The target is the J domain of the J domain-containing protein APJ1 from Saccharomyces cerevisiae.

Target sequence: NTSLYDSLNVTAAASTSEIKKAYRNAALKYHPDKNNHTEESKRKFQEICQAYEILKDNRLRALYDQYGTT

Starting nanobody (VHH), numbered sequentially along the chain: QVQLVESGGSLVQPGGSLRLSCAASGRTISNYVMGWFRQAPGKEREFVAAISGSGGTTNYADSAKGRFTLSRDNTKNTVYLQMNSLKPDDTAVYYCAAIPIILGRLPDPPYYYWGQGTQVTVSS

Backbone model:
């Protein structure tokens, strides 16, 4: 199973700043407007957004690190 | 991010029915556990019902079982709480809440996104 960290191409040791930078880079790369709104780009963009949503929030990230790897 | 807007709260007579709606925007509800909570004056907020985004599995508080039905319309990105056989004790502000589904398996999930609530008053 792909971890949220894998979705952003960062390690589990990544700082909040590194996660934000990785999100910005990945979001620009897979934005549907730049990829003709293909189903693949929409799924990838959603995956990236979901990962950032959890990892940017210290409380949600701590819960994910403890319980979310399955 | 997810934004949640509740609607449908009203004054109803005991024994009546009411349908609450929670419209979500920003993300599709299939990726979240969506829940309803309520808070009566002077009481702590309490769980009412939740629906899983993946399988549509519902879970109800004992006070809601048999009377309330939670459902989902993915085309409108909305969940509904159908409340039947309403009692004065059901009077409360009802809140819609959400948490990413990956975290929804926790016994008491820390719902992260909250609406502003809709008032339900059951009185003769």
């Amino acid at each position: 199973n792909t971890s949220l960290y894998d979705s952003l191409n960062v390690t589990a040791a990544a700082s909040t700043s590194e996660i934000k930078k990785a999100y910005r880079n990945a979001a620009l790369k897979y934005h549907p407007d730049k990829n003709n709104h293909t189903e693949e780009s929409k799924r990838k963009f959603q995956e990236i957004c979901q990962a950032y949503e959890i990892l940017k929030d210290n409380r949600l990230r701590a819960l994910y690190d403890q319980y979310g790897t399955t | 991010q997810v934004q949640l807007v509740e609607s449908g709260g009203s004054l109803v007579q005991p024994g009546g029915s009411l349908r609450l709606s929670c419209a979500a925007s920003g993300r599709t509800i299939s990726n979240y556990v969506m829940g309803w909570f309520r808070q009566a004056p002077g009481k702590e907020r309490e769980f009412v019902a939740a629906i899983s985004g993946s399988g549509g599995t519902t879970n109800y508080a004992d006070s809601a079982k048999g009377r309330f039905t939670l459902s989902r319309d993915n085309t409108k990105n909305t969940v509904y709480l159908q409340m039947n056989s309403l009692k004065p004790d059901d009077t409360a502000v009802y809140y819609c809440a959400a948490i990413p589904i990956i975290l929804g398996r926790l016994p008491d999930p820390p719902y992260y996104y909250w609406g502003q609530g809709t008032q339900v008053t059951v009185s003769s």

All structures here are computed, and every effect on binding is a prediction that no experiment has checked.

## Trial 1: Positions 32, 100 and 104

With Y32->F, P100->V and G104->S in the nanobody, predicted affinity is far lower. In the starting design, Y32 in CDR1 hydrogen-bonds to and rests against target E53. In CDR3, P100 lies against target I54, while G104 makes no persistent contact. The variant cannot be placed reliably on the target, and the loss cannot be assigned to any one substitution. The starting design remains the parent sequence, on which each trial builds until a variant improves on it.

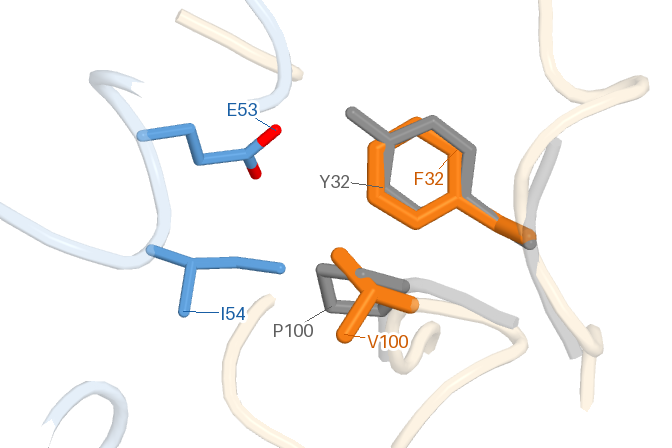
P100->V and Y32->F are overlaid on the parent pose near target E53 and I54, with old side chains gray, new ones orange and target residues blue. These views use one predicted model apiece and draw its polar contacts as dashes; some don't hold up in repeat predictions, and the text doesn't count them.

## Trial 2: Positions 31, 106 and 112

The combination N31->F, L106->N and Y112->R is strongly disfavored by the calculation. In the parent sequence, N31 hydrogen-bonds to target Q50, L106 meets target L63 and Y67, and Y112 hydrogen-bonds to target D57 while leaning on L60. No dependable binding mode emerges for the variant. Each substitution alters a contact residue, so any of them could contribute.

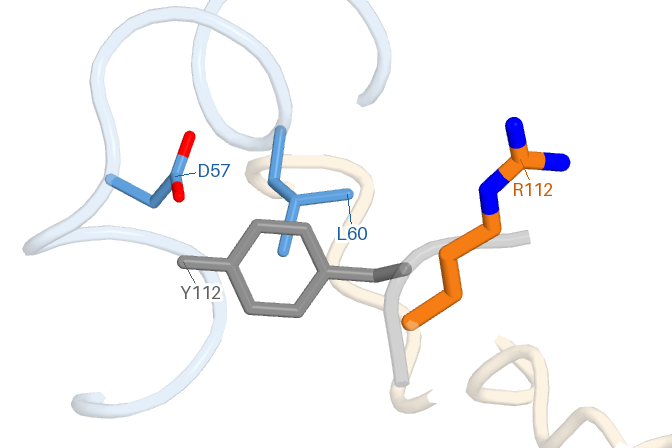
Y112->R is overlaid on the parent pose beside target D57 and L60.

## Trial 3: Positions 27, 32 and 110

A variant carrying R27->Y, Y32->F and P110->S is expected to be a weaker binder. Originally, R27 only grazes target C49 and E53, Y32 hydrogen-bonds to target E53, and P110 sits against target L63. Phenylalanine lacks the tyrosine hydroxyl, and serine offers less nonpolar surface than proline. The variant's placement is uncertain, however, and the cause stays unresolved.

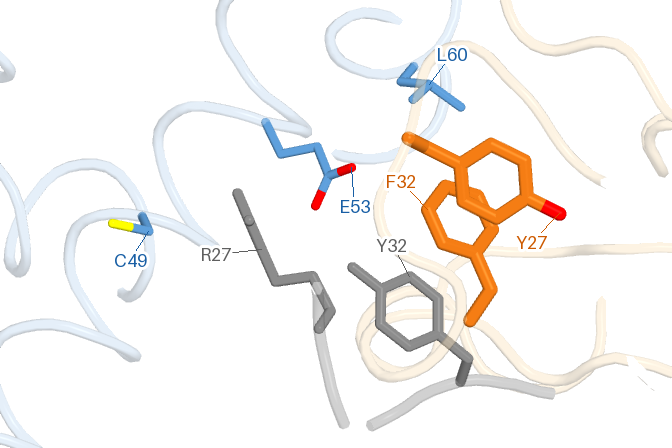
Y32->F and R27->Y are shown with target C49, E53 and L60.

## Trial 4: Positions 31, 102 and 106

Together, N31->M, I102->L and L106->Y leave predicted affinity about the same. M31 trades the hydrogen bond to target Q50 for a packing contact. Whereas I102 rests on target Y64, L102 only brushes target L4, Q50 and I54. Y106 gives up target L63 but stays against Y67 and hydrogen-bonds to its backbone. Gains and losses may cancel, or each may be small. The parent sequence is unchanged.

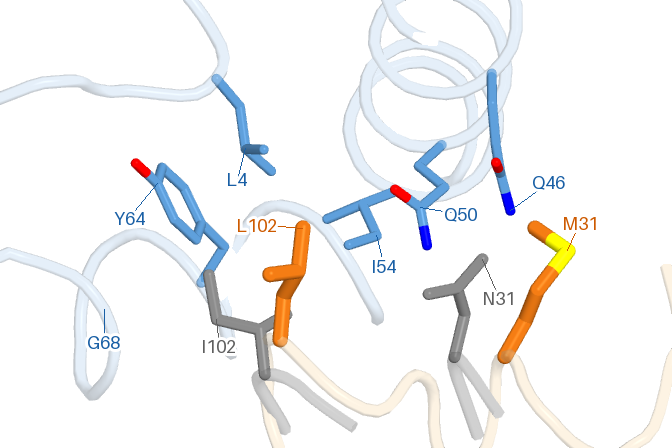
I102->L and N31->M are shown among target residues including L4, Q50, I54 and Y64.

## Trial 5: Position 112

The single CDR3 substitution Y112->H is favored by the calculation. Y112 hydrogen-bonds to target D57 and lies against D57 and L60. H112 keeps the bond to D57 and the contact with L60, and it both touches and hydrogen-bonds to target R59. The backbone of binder P110 also gains a hydrogen bond to R59. Histidine's compact ring can donate at one nitrogen and accept at the other, which plausibly suits neighboring acidic and basic side chains. This variant becomes the parent sequence.

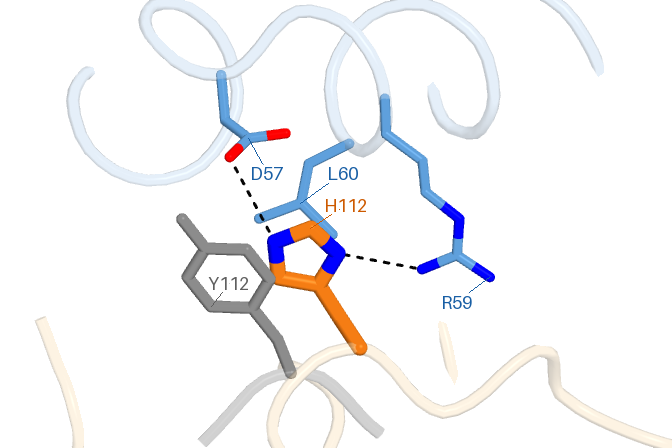
Y112->H is shown with target D57, R59 and L60.

## Trial 6: Positions 27, 102 and 110

Introducing R27->N, I102->T and P110->L gives a much lower predicted affinity. In the parent sequence, R27 has only a glancing contact with target E53, as does I102 with target L4, I54 and Y64. P110 is more involved, with its ring against target L63 and its backbone bonded to target R59. Losing this proline is therefore a plausible cause, but the substitutions are not separated, and the variant has no reliable modeled position.

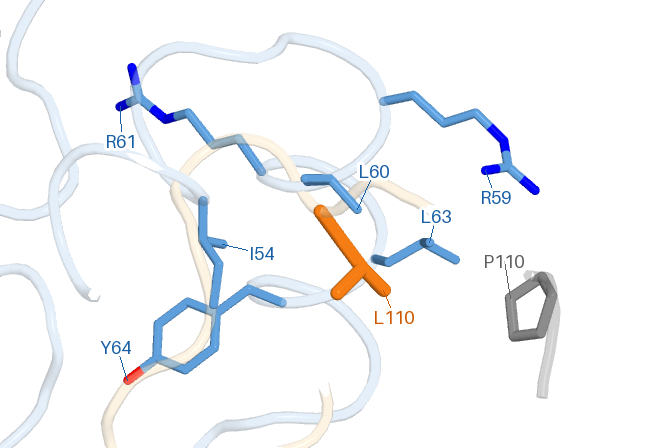
P110->L is overlaid on the parent pose near target R59, L60, L63 and Y64.

## Trial 7: Positions 27, 32 and 102

With R27->I, Y32->F and I102->P, the nanobody is expected to be a much stronger binder. I27, like the arginine before it, only grazes target E53. F32 stays against E53 but cannot hydrogen-bond to it. P102 settles against target L4, Q50 and I54, replacing the marginal contacts of isoleucine.

The surrounding interface also shifts. Binder N31 and I101 gain packing against target Q50, and P100 against target E53. Meanwhile, hydrogen bonds disappear between binder P110 and target R59, H112 and target R59, and Y113 and target E53.

Proline restricts the backbone and may hold CDR3 in a closer-fitting shape that outweighs those lost bonds, although no variant isolates its contribution. Y32->F also appears in disfavored trials 1 and 3, which shows why a substitution cannot be judged from a combination alone. All three substitutions join H112 in the parent sequence.

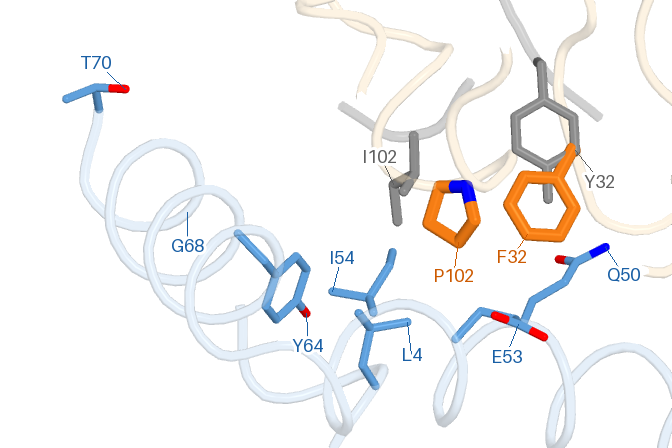
I102->P and Y32->F are shown among target residues including L4, Q50, E53 and I54.

## Trial 8: Position 106

On its own, L106->N is strongly disfavored by the calculation. L106 in CDR3 lies against target Y67, whereas the asparagine variant finds no well-defined binding mode. The side chains are similar in size, so the likely problem is a polar amide replacing hydrocarbon beside an aromatic ring. This reading fits trial 4, where tyrosine maintains the Y67 contact in a neutral combination.

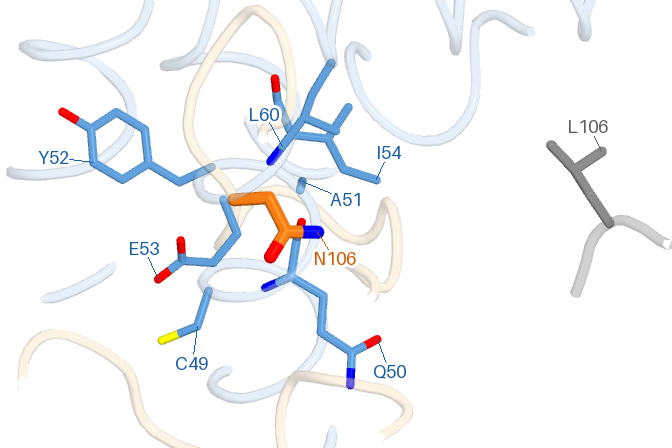
L106->N is overlaid on the parent pose, with target Q50, E53, I54 and L60 among the residues drawn.

## Trial 9: Position 28

The CDR1 substitution T28->S makes essentially no difference to predicted affinity. Neither residue holds a lasting contact with the target, so the methyl group that distinguishes them appears to matter little. The parent sequence keeps T28.

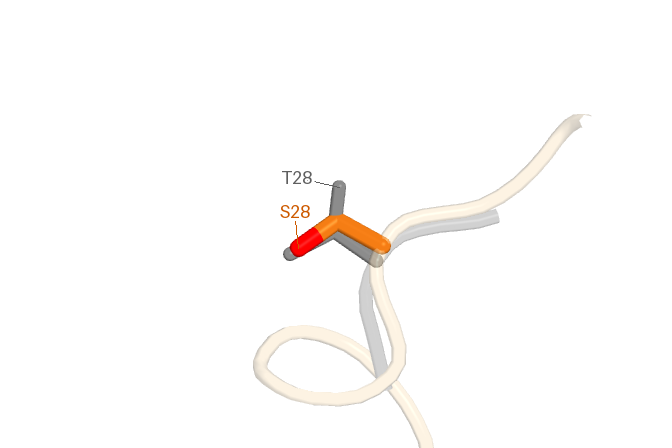
T28->S is shown with no target residue close enough to draw.

## Trial 10: Position 112

Predicted affinity is lower after H112->N. Histidine hydrogen-bonds to target D57 and rests against R59 and L60. Asparagine retains the L60 contact and hydrogen-bonds to R59, but loses both the D57 bond and the packing against R59. Hydrogen-bonding ability alone thus seems insufficient: the partner and the surface of a ring probably matter too.

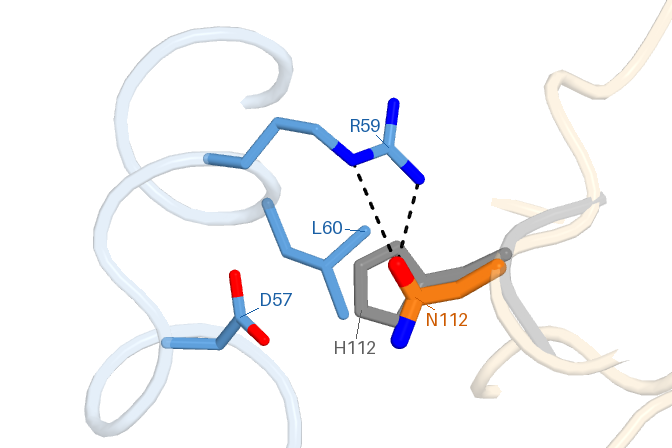
H112->N is shown with target D57, R59 and L60.

## Trial 11: Positions 30, 100 and 112

The calculation strongly disfavors the combination S30->I, P100->R and H112->K. In the parent sequence, the S30 backbone hydrogen-bonds to target Q46, P100 nestles against target E53, I54 and L60, and H112 engages target D57, R59 and L60. The variant cannot be positioned with confidence. Positive charges might seem attractive near E53 and D57, but long, flexible side chains may fit poorly where compact rings sit. The individual effects remain unknown.

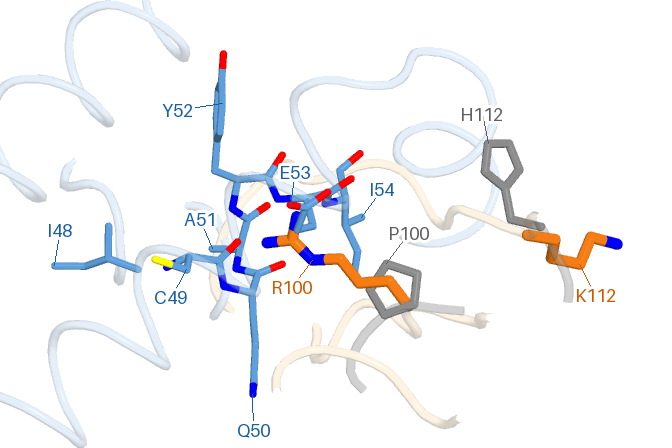
H112->K and P100->R are overlaid on the parent pose, with target residues I48 through I54 drawn.

## Trial 12: Position 103

The substitution L103->I is expected to make a far weaker binder. L103 in CDR3 sits in a largely hydrophobic patch formed by target I54, L60, L63 and Y64, and the isoleucine variant yields no trustworthy complex. The two residues are isomers, but isoleucine branches closer to the backbone. The result suggests that this patch, or the loop presenting the residue, requires a particular shape as well as hydrophobicity.

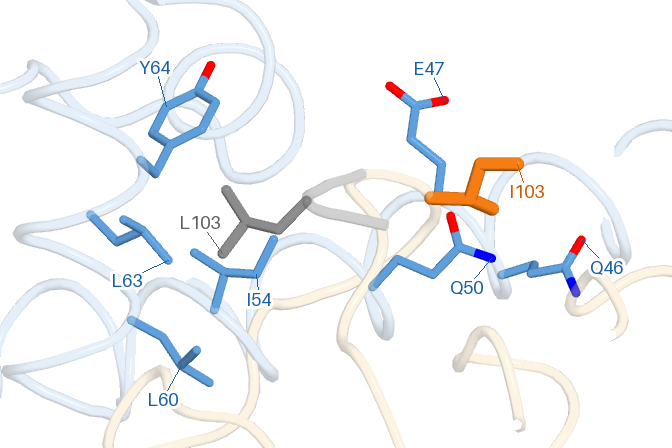
L103->I is overlaid on the parent pose, with target residues including I54, L60, L63 and Y64.

## Trial 13: Position 112

With H112->L, predicted affinity is far lower. Leucine could in principle rest on target L60 as histidine does, but its side chain cannot hydrogen-bond to target D57. Its actual contacts are uncertain because the variant has no reliable placement. A wholly nonpolar side chain is probably a poor match for the charged target pair D57 and R59.

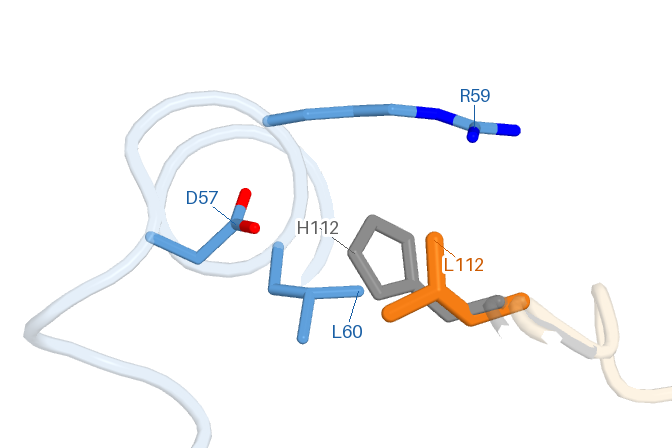
H112->L is shown with target D57, R59 and L60.

## Trial 14: Position 100

The calculation heavily disfavors P100->L. Proline fits against target E53, I54 and L60, while the leucine variant lacks a well-defined bound arrangement. Leucine is also nonpolar, so its greater bulk or freer backbone is the likelier problem. The disfavored combinations containing valine or arginine here are consistent with a need for proline.

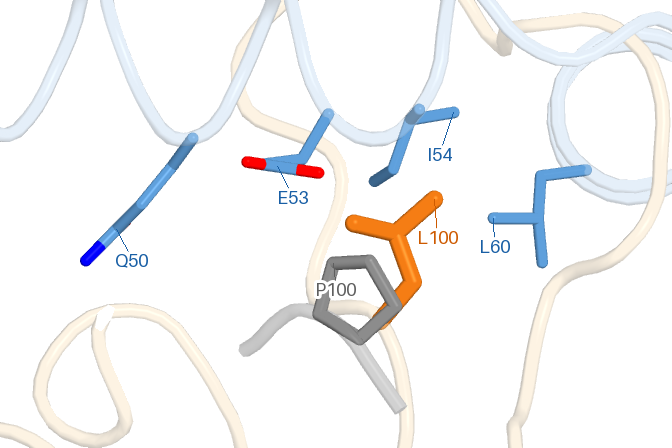
P100->L is overlaid on the parent pose near target Q50, E53, I54 and L60.

## Trial 15: Positions 30, 106 and 113

A much weaker binder is expected from S30->L, L106->I and Y113->H together. In the parent sequence, S30 bonds to target Q46 through its backbone, L106 rests on target Y67, and Y113 only skims target D57. The variant's contacts cannot be assigned reliably. Altered branching at position 106 could disturb the packing, but either of the other substitutions could also be responsible.

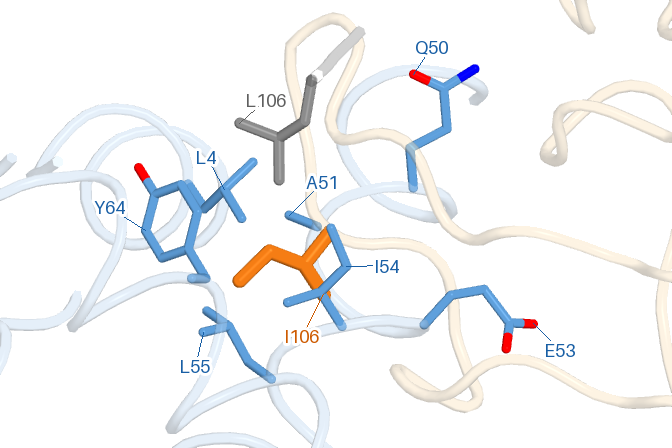
L106->I is overlaid on the parent pose, with target residues including L4, Q50, I54 and Y64.

## Trial 16: Positions 32, 100 and 101

Combining F32->A, P100->G and I101->F lowers predicted affinity greatly. Beforehand, F32 lies against target E53, P100 against target E53, I54 and L60, and I101 against target Q50. Afterward, no convincing binding mode remains. Alanine and glycine remove packing surface, glycine loosens the backbone, and phenylalanine adds bulk. Any of these effects might disrupt the fit.

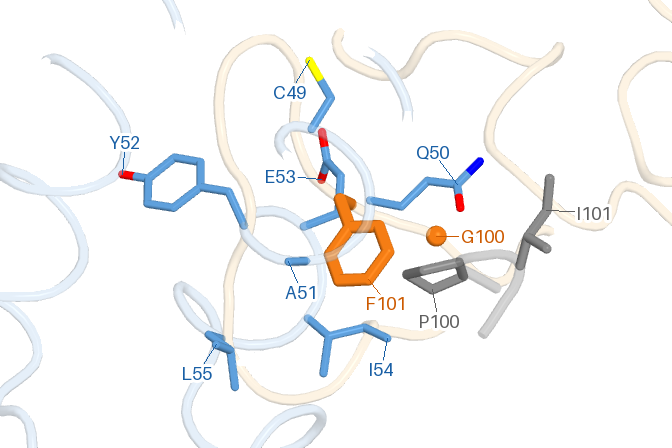
P100->G and I101->F are overlaid on the parent pose, with target residues C49 through L55 drawn.

## Trial 17: Position 110

The substitution P110->K is strongly disfavored by the calculation. The proline ring in CDR3 touches target L63, whereas lysine makes no sustained contact with the target. The penalty may reflect both the lost nonpolar contact and the loss of proline's restraint on the loop.

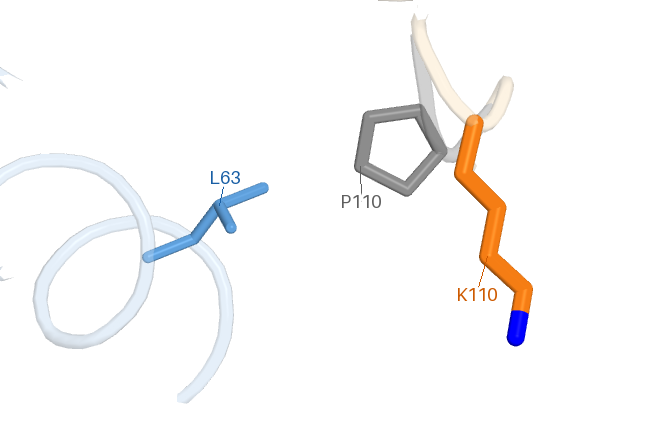
P110->K is shown with target L63.

## Trial 18: Position 110

With P110->D, predicted affinity is far lower. Aspartate loses proline's contact with target L63 and forms no stable replacement. Because opposite charges give similar outcomes, the sign of the charge is unlikely to be the explanation. Removal of proline is the common feature, shared also by the serine and leucine variants of trials 3 and 6.

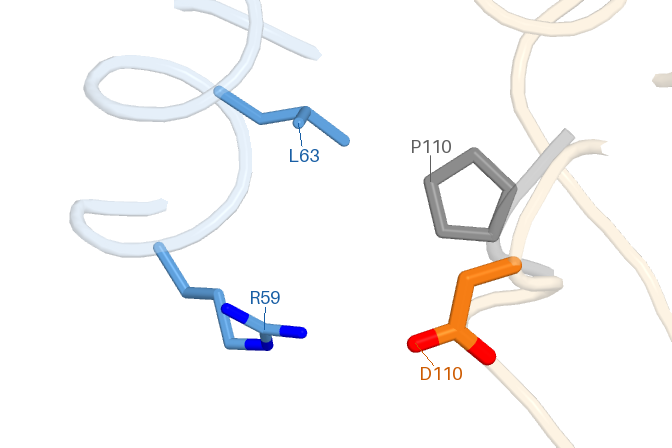
P110->D is shown with target R59 and L63.

## Trial 19: Position 32

The F32->R variant is expected to be a much weaker binder. Phenylalanine lies against target E53, and although arginine could in principle form a salt bridge there, the variant cannot be placed dependably. The position appears to suit an aromatic ring better than a complementary charge. The parent sequence keeps F32.

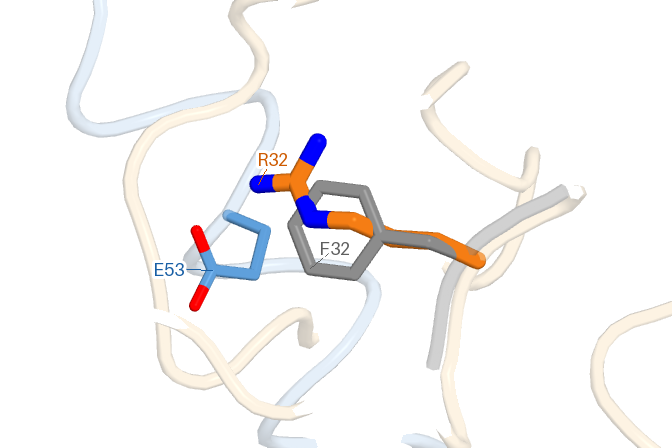
F32->R is overlaid on the parent pose beside target E53.

## The resulting design

The best design overall is the variant from trial 7. It carries R27->I, Y32->F, I102->P and Y112->H, its modeled interface is well defined, and its predicted affinity is far higher than that of the starting nanobody.

Final sequence: QVQLVESGGSLVQPGGSLRLSCAASGITISNFVMGWFRQAPGKEREFVAAISGSGGTTNYADSAKGRFTLSRDNTKNTVYLQMNSLKPDDTAVYYCAAIPIPLGRLPDPPYHYWGQGTQVTVSS

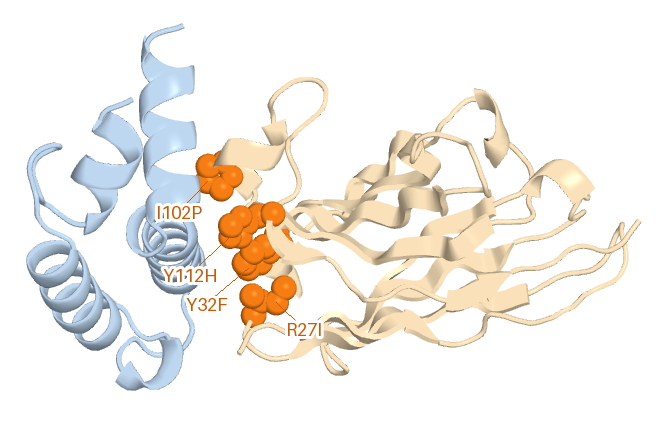
The whole final complex is shown with the target pale blue, the binder pale orange and the side chains that differ from the start as orange spheres.

## What this target wants from a binder

The predictions favor a shape-matched, largely nonpolar CDR3 laid against the target's helices. Binder L103 occupies the patch of target I54, L60, L63 and Y64. Proline is preferred at position 100, against target E53, I54 and L60, and at position 110, against target L63. Binder P102 meets target L4, Q50 and I54, although its support comes from a combined substitution. Position 106 appears to need nonpolar surface against target Y67, supplied by leucine or possibly tyrosine.

Around this core, the calculations favor histidine at binder position 112, where it hydrogen-bonds to target D57 and rests on R59 and L60, and an aromatic ring at position 32 against target E53. Binder N31 and I101 contact target Q50, and the S30 backbone bonds to target Q46, but their side-chain preferences are not tested separately.

The predictions argue against replacing P100 or P110, changing the branching of L103, or putting asparagine at position 106 or 112 or leucine at 112. They also give no support to adding a positive charge simply because target E53 or D57 is nearby. On this surface, they appear to reward close packing and a restrained loop more than additional charges or hydrogen bonds.